Student: The target is an SCP2 domain-containing protein from Hyphomicrobiales, possibly just one domain of it.

Target sequence: MTPSPDATDDAVTRAFAGLPALLDEAPRLVARGRLLDCDCLIGPMARPFHAAIRAGRIVELAPSPVLMRSWRFSYRATPQAWSAYWQAEPKPGWHDLLALTKRGEAVLEGDLHPFMAHLQYFKDLLALPRQHFAAAVS

Starting nanobody, numbered sequentially along the chain: EVQLVESGGGLVQPGGSLRLSCAASGGDTTFKFVGWFRQAPGKEREFVAAIIPDLGKSAYADSVKGRFTISADNSKNTAYLQMNSLKPEDTAVYYCAKWNGDTGFDWGQGTLVTVSS

Backbone model:
């Protein structure tokens, strides 16, 4: 049974809102980002979150609207794309942040230096909801 | 399994130039994201430059901006790093890294660049 679009959007928003707690439980990932200080937009296409990352930890995560907040880069994707990305075994083409941009499901904008310099960190960070996402949708 | 072979390193005087190459073979040789990283003795590996060819977007470490240029030619399965105005601080082993999506990066064995009088 396919969840409604509203239920998917709600589940994706909740998954992003929980991201700092998931990251606090991943000390190896925090250590991978020890040289990363970056403000960025991440989340659903229409209502991304502003994340303040310091030494690999999210020290502040603010929901949209994000006016008056500066950021280096933005990675936003449709709720459907996030749902596919967070399956336990994502299908080819839905498993990778750059594949999602090539499909037109995600948009990567801004000063890409921190994203490109720390791509493995962001791949692992944005995959953290995979642990619990299926339960959140039901 | 993709294999990456770096070449083009060597000894050069300050102010000189080198062009590094990274040839991909086996497996999926398309560069969707490719980067250059470097490691000086006793130091951590650091980011130098990267390119996402499909987006036409590249980024550089501040220490190399304006001196280094990254490019990729997927028709030749090769990525390049043009290094101009080289300084002794650029001395390092330079590694090519290709993003594969599933297991992260594939890495080459490195090529040594020495900038010395």
């Amino acid at each position: 049974m396919t969840p409604s679009p509203d239920a998917t959007d709600d589940a994706v928003t909740r998954a992003f809102a929980g991201l700092p707690a998931l990251l606090d439980e991943a000390p190896r990932l925090v250590a991978r980002g020890r040289l990363l200080d970056c403000d960025c937009l991440i989340g659903p296409m229409a209502r991304p979150f502003h994340a303040a990352i310091r030494a690999g930890r999210i020290v502040e995560l603010a929901p949209s609207p994000v006016l008056m907040r500066s950021w280096r880069f933005s990675y936003r994707a449709t709720p459907q794309a996030w749902s596919a990305y967070w399956q336990a075994e994502p299908k080819p083409g839905w498993h990778d942040l750059l594949a999602l941009t090539k499909r037109g499901e995600a948009v990567l904008e801004g000063d890409l230096h921190p994203f490109m310099a720390h791509l493995q960190y962001f791949k692992d960070l944005l995959a953290l909801p995979r642990q619990h996402f299926a339960a959140a949708v039901s | 399994e993709v294999q990456l072979v770096e070449s083009g390193g060597g000894l050069v005087q300050p102010g000189g130039s080198l062009r590094l190459s990274c040839a991909a073979s086996g497996g999926d040789t398309t560069f969707k994201f490719v980067g250059w990283f470097r490691q000086a003795p006793g130091k951590e590996r650091e980011f130098v430059a990267a390119i996402i060819p499909d987006l036409g977007k590249s980024a550089y470490a501040d220490s190399v901006k304006g001196r280094f240029t990254i490019s990729a030619d997927n028709s030749k399965n090769t990525a390049y790093l043009q290094m101009n105005s080289l300084k002794p601080e650029d001395t390092a082993v330079y590694y090519c890294a290709k993003w594969n999506g599933d297991t992260g990066f594939d890495w080459g064995q490195g090529t040594l660049v020495t900038v010395s009088s």

Tutor: All the structures and binding effects we discuss are computed, not measured.

Student: What happens with K32Y, A50I, G101E and D102T together?

Tutor: Predicted binding is reduced. The binder's Glu101 forms salt bridges with target Lys102 and Arg103, and its Tyr32 lies against that lysine. But the binder shifts: its Phe33 and Trp99 leave target Leu119, and its Asp54 loses a salt bridge to Lys102. The new charge pairs apparently don't compensate. The starting design remains our reference.

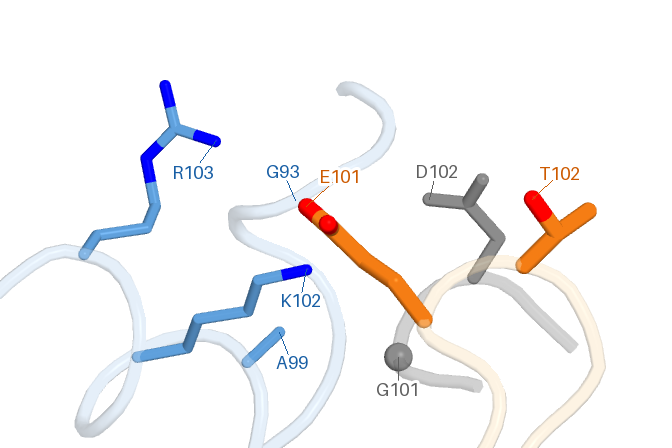
G101E and D102T near target Lys102 and Arg103, with the old binder laid onto the new pose; old side chains are gray, new ones orange and target residues blue. Only one of the repeated predictions is pictured each time, with dashes for its possible hydrogen bonds; some don't hold up in repeat predictions, and the text doesn't count them.

Student: What about F105Y?

Tutor: The calculation disfavors it. Phe105 in CDR3 rests against target Leu119, whereas tyrosine only grazes that leucine and its neighbors. The added hydroxyl may be awkward beside this nonpolar patch.

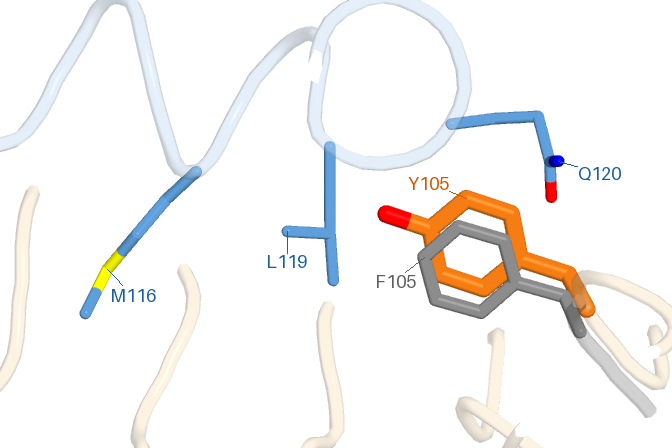
F105Y beside target Met116, Leu119 and Gln120.

Student: And G101S, also in CDR3?

Tutor: It is predicted to be harmful. Glycine hardly reaches target Asp96, while serine presses against it, so the contacts don't explain the loss. Perhaps the loop needs glycine's backbone freedom.

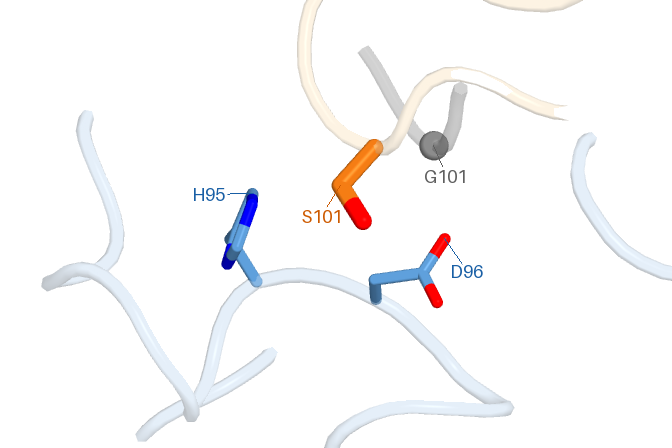
G101S with target His95 and Asp96.

Student: How does K57L fare?

Tutor: It brings a large predicted loss. Lys57 in CDR2 lies against target Leu112, but with leucine the binder has no reliable placement. Lysine's long carbon stem and charged tip may suit this spot better than a short, branched hydrocarbon.

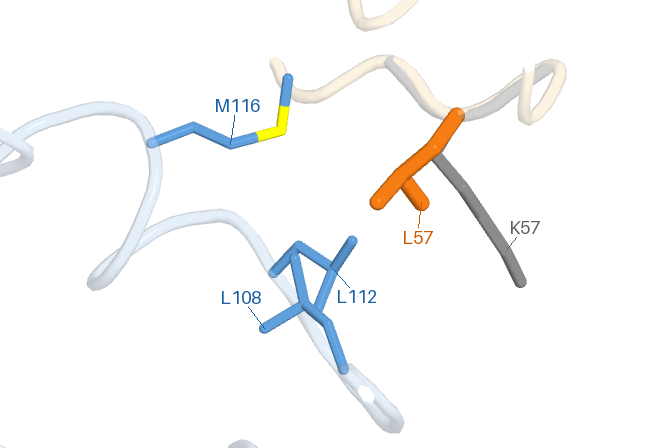
K57L laid onto the earlier pose, near target Leu108, Leu112 and Met116.

Student: Suppose we combine A59L, G101A, D102Q and G104K.

Tutor: That variant is strongly disfavored, and its binding arrangement is uncertain. The binder's little Ala59 fits against target His113 and Met116, where leucine could be crowded. CDR3 also loses two flexible glycines and a negative charge, so no single swap can be blamed.

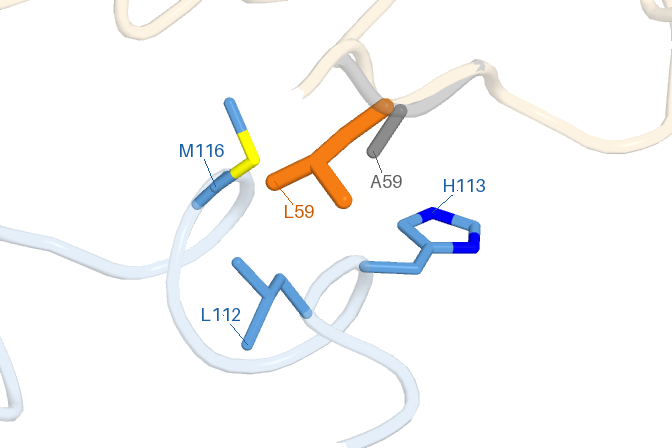
A59L laid onto the earlier pose, near target Leu112, His113 and Met116.

Student: What do K32D, F33L, G101S and F105D do?

Tutor: Together they are predicted to be deleterious. Asp32 in CDR1 gains a salt bridge to target Lys102. However, Phe33 spans target Leu98, Met116 and Leu119, and leucine keeps only Leu98. The binder's Asp105 also gives up Leu119. Thinner nonpolar coverage plausibly outweighs the new charge pair, and G101S is already unfavorable alone.

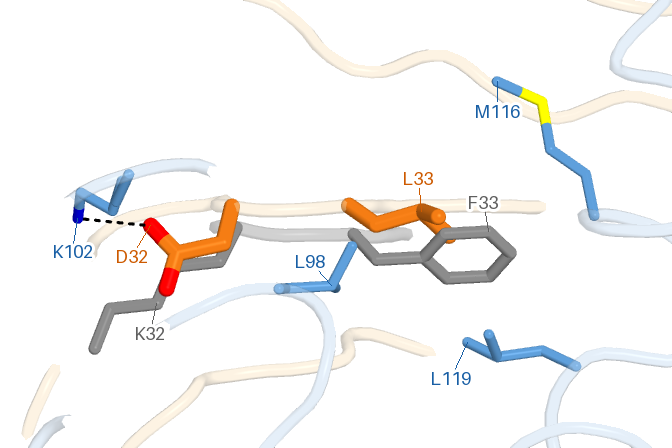
F33L and K32D with target Leu98, Lys102, Met116 and Leu119.

Student: How about F33M, I52A, W99E and D102A?

Tutor: Predicted binding is sharply reduced, with no dependable pose. In the reference, the binder's Trp99 hydrogen-bonds to target Asp96 and lies along Leu119, Gln120 and Lys123. Glutamate removes that broad ring and could repel Asp96, while alanine shortens the binder's Ile52, which touches target Met116. Either could matter, but this variant can't separate the swaps.

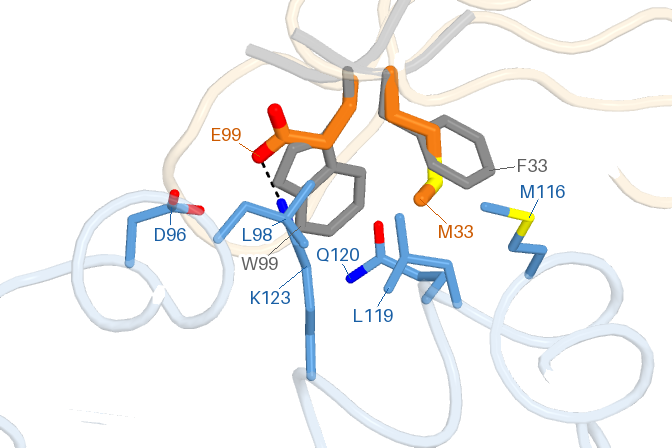
W99E and F33M near target Asp96, Leu98, Met116, Leu119 and Lys123.

Student: And A50S, I51Y, I52F and D102E?

Tutor: The calculation heavily disfavors the set and leaves the binder's position unresolved. Ala50 and Ile52 in CDR2 both sit against target Met116, which Ile51 only brushes. A hydroxyl and two aromatic rings may disrupt that close nonpolar fit.

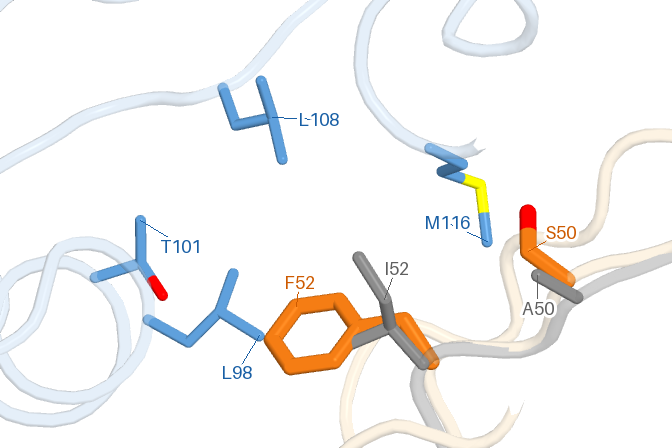
I52F and A50S laid onto the earlier pose, near target Leu98, Leu108 and Met116.

Student: What does F33K do alone?

Tutor: It is predicted to be very harmful, and no trustworthy pose emerges. The binder's Phe33 covers target Leu98, Met116 and Leu119. Lysine would bring a charge among those oily side chains, probably shedding water without finding a partner.

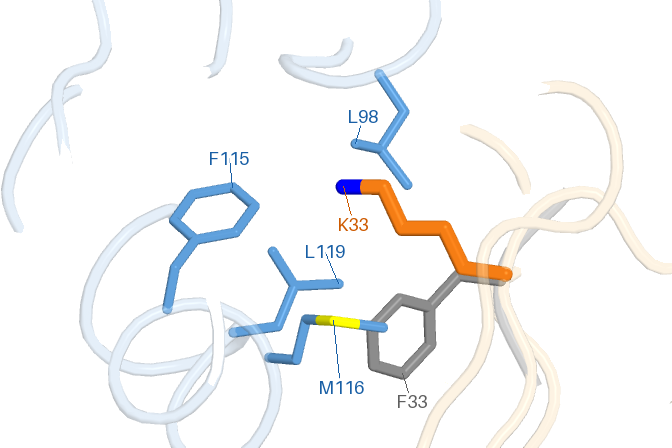
F33K laid onto the earlier pose, near target Leu98, Met116 and Leu119.

Student: What about T103Y?

Tutor: It gives a predicted gain and becomes the reference. Neither threonine nor tyrosine at this CDR3 position touches the target consistently. Elsewhere, the binder's Lys32 and Asp102 form salt bridges with target Asp96 and Arg130, respectively, and its Trp99 reaches Leu98, though its Phe47 leaves His113. The effect seems indirect, perhaps through the loop's shape.

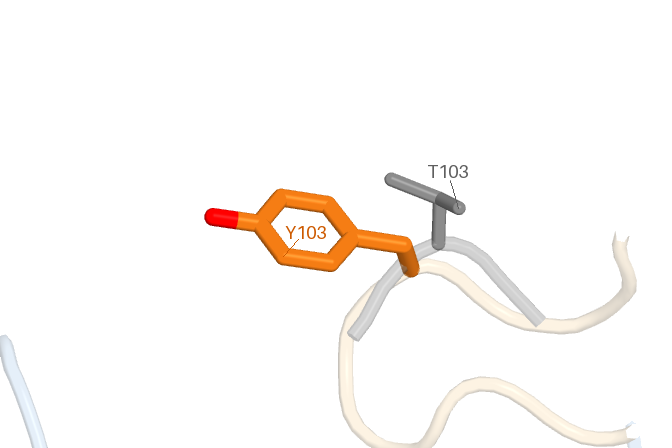
T103Y, with no target residue close enough to be drawn.

Student: Building on that, what of I52W, A59F, W99Y and G104N?

Tutor: Predicted binding is greatly reduced. The binder adopts a different pose, in which its Trp52 and Phe59 find other partners but no longer cover target Met116. Its Tyr99 keeps the hydrogen bond to Asp96 yet loses Leu119, Gln120 and Lys123. Preserving that bond appears insufficient when so much packing changes.

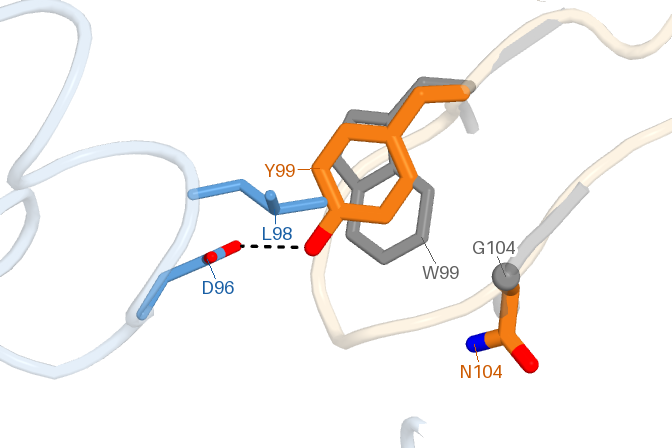
W99Y and G104N with target Asp96 and Leu98, the old binder laid onto the new pose.

Student: And A50L, S58M, A59Q and W99T?

Tutor: They are predicted to be highly deleterious. The binder shifts, with its Leu50 moving off target Met116 and its Gln59 hydrogen-bonding to the backbone of Gly110 and Leu112. Its Thr99 retains only Leu119 of tryptophan's partners, and the salt bridges to target Asp96 and Arg34 vanish. The new bonds seem a poor trade.

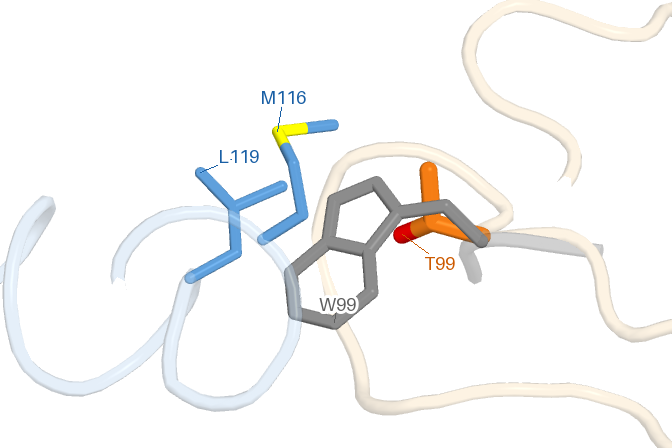
W99T with target Met116 and Leu119, the old binder laid onto the new pose.

Student: How does D54H fare?

Tutor: The calculation favors it, so it joins T103Y in the reference. Asp54 in CDR2 makes a salt bridge with target Lys102; histidine instead leans on that lysine and hydrogen-bonds to Thr101. The binder's Leu55 gains target Leu108 and its Phe47 regains His113, though its Tyr60 loses a backbone hydrogen bond there. A ring that both packs and bonds may be worth more here than a charge pair.

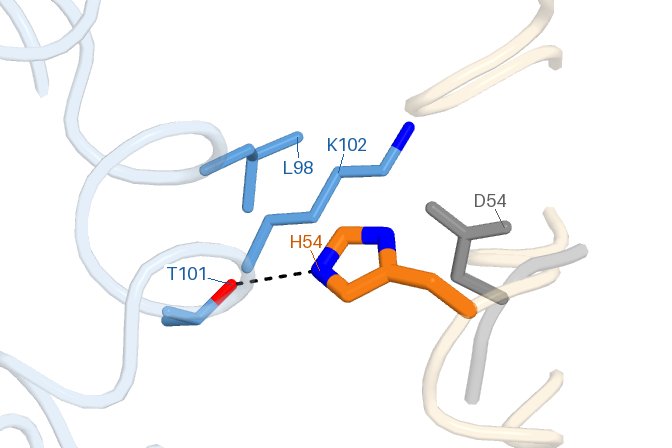
D54H with target Leu98, Thr101 and Lys102.

Student: What happens with I52T?

Tutor: The predicted loss is large, and the binder has no convincing placement. Threonine is branched like isoleucine, but smaller and polar. Since the binder's Ile52 nestles against target Met116, this single swap suggests that the spot needs nonpolar bulk.

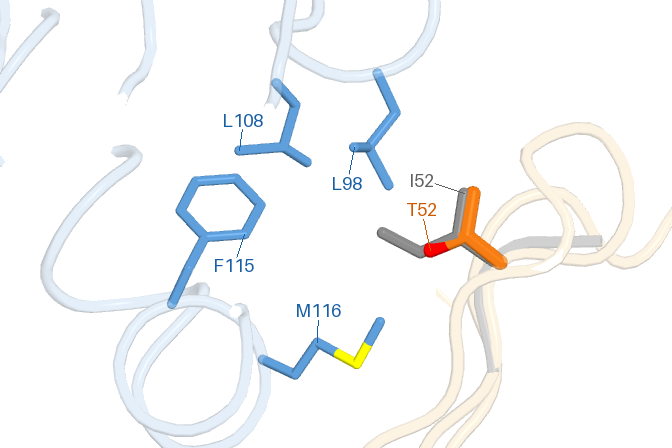
I52T laid onto the earlier pose, near target Leu98, Leu108 and Met116.

Student: And G104A?

Tutor: It is predicted to be harmful. Both residues merely skim target Gln120, but the binder's Trp99 trades its packing on Gln120 for Asp96. The extra methyl may nudge CDR3 into a less suitable shape.

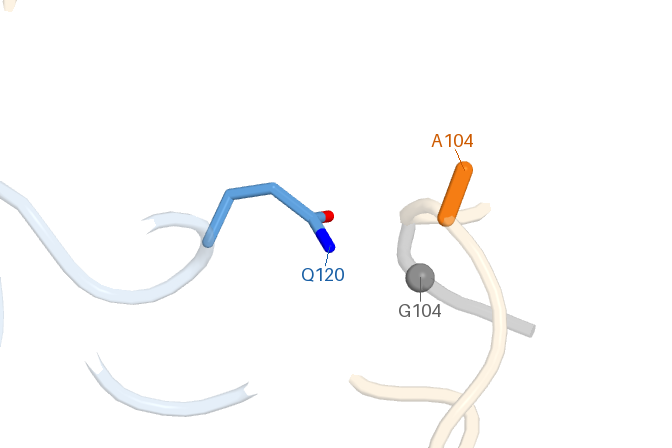
G104A beside target Gln120.

Student: What does K57L do in the current reference?

Tutor: It is strongly disfavored again. This time there is a pose: leucine touches target Leu112 as lysine does, and the binder's His54 adds a hydrogen bond to the backbone of target Lys102. These contacts don't account for the loss, which may reflect the missing charge or reach.

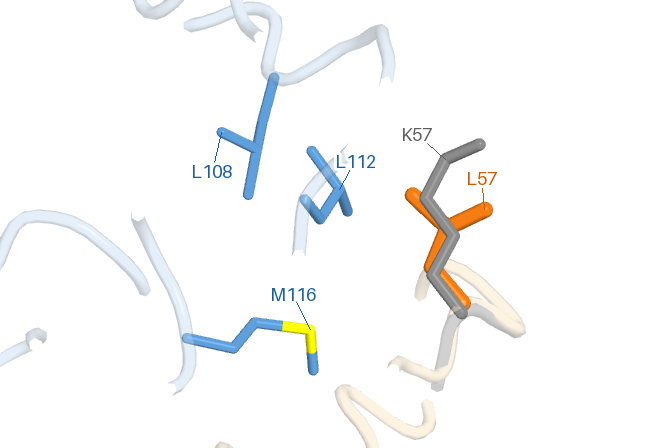
K57L with target Leu108, Leu112 and Met116.

Student: What about T30I, K32M, F33M and K57R?

Tutor: Predicted binding is improved, and this variant becomes the reference. The binder's Met32 exchanges lysine's salt bridge to target Asp96 for packing against Leu98, Ala99 and Lys102. Its Met33 keeps phenylalanine's nonpolar partners, suggesting that an aromatic ring is optional. Its Arg57 stays on Leu112 and adds a hydrogen bond to the Gly110 backbone, while its Ile30 makes no lasting contact. Some packing goes, including the binder's Phe105 on target Leu119. The credit belongs to the set, since none of these swaps appears alone.

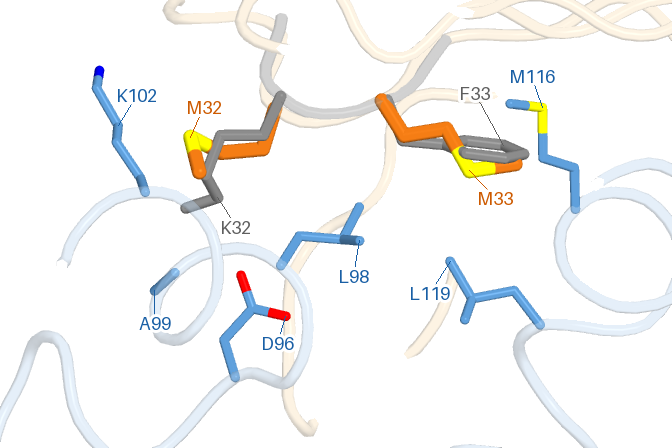
F33M and K32M with target Asp96, Leu98, Ala99, Lys102, Met116 and Leu119.

Student: Which design is best overall?

Tutor: That last one, carrying T30I, K32M, F33M, D54H, K57R and T103Y. Its predicted binding is far better than the starting design's, and its interface is modelled with confidence.

Final sequence: EVQLVESGGGLVQPGGSLRLSCAASGGDTIFMMVGWFRQAPGKEREFVAAIIPHLGRSAYADSVKGRFTISADNSKNTAYLQMNSLKPEDTAVYYCAKWNGDYGFDWGQGTLVTVSS

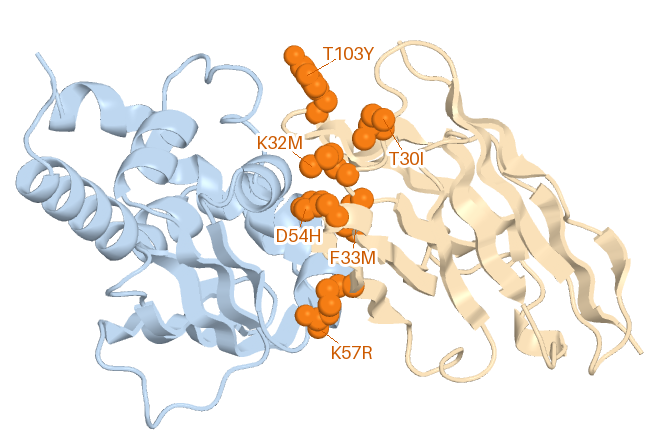
The final complex, with the target pale blue, the binder pale orange and side chains that differ from the start as orange spheres.

Student: So what does this target want from a binder?

Tutor: The predictions favor nonpolar cover over its helical residues Leu98, Met116 and Leu119. On the binder, that means methionine or phenylalanine at 33, isoleucine at 52, and tryptophan at 99, which also hydrogen-bonds to target Asp96. Small alanines at 50 and 59 and the framework's Phe47 complete the fit around target His113 and Met116.

Around that core, they favor binder histidine at 54 facing target Thr101 and Lys102, a long positive side chain at 57 beside target Leu112, and tyrosine at 103, probably for loop shape. The best design also packs its Met32 against target Leu98 and keeps its Glu44 paired with Arg34.

They disfavor lysine at binder position 33, threonine at 52, leucine at 57, tyrosine at 105, and even small replacements for Gly101 and Gly104. Variants that gain salt bridges or hydrogen bonds while uncovering the target's nonpolar patch are also predicted to bind less well.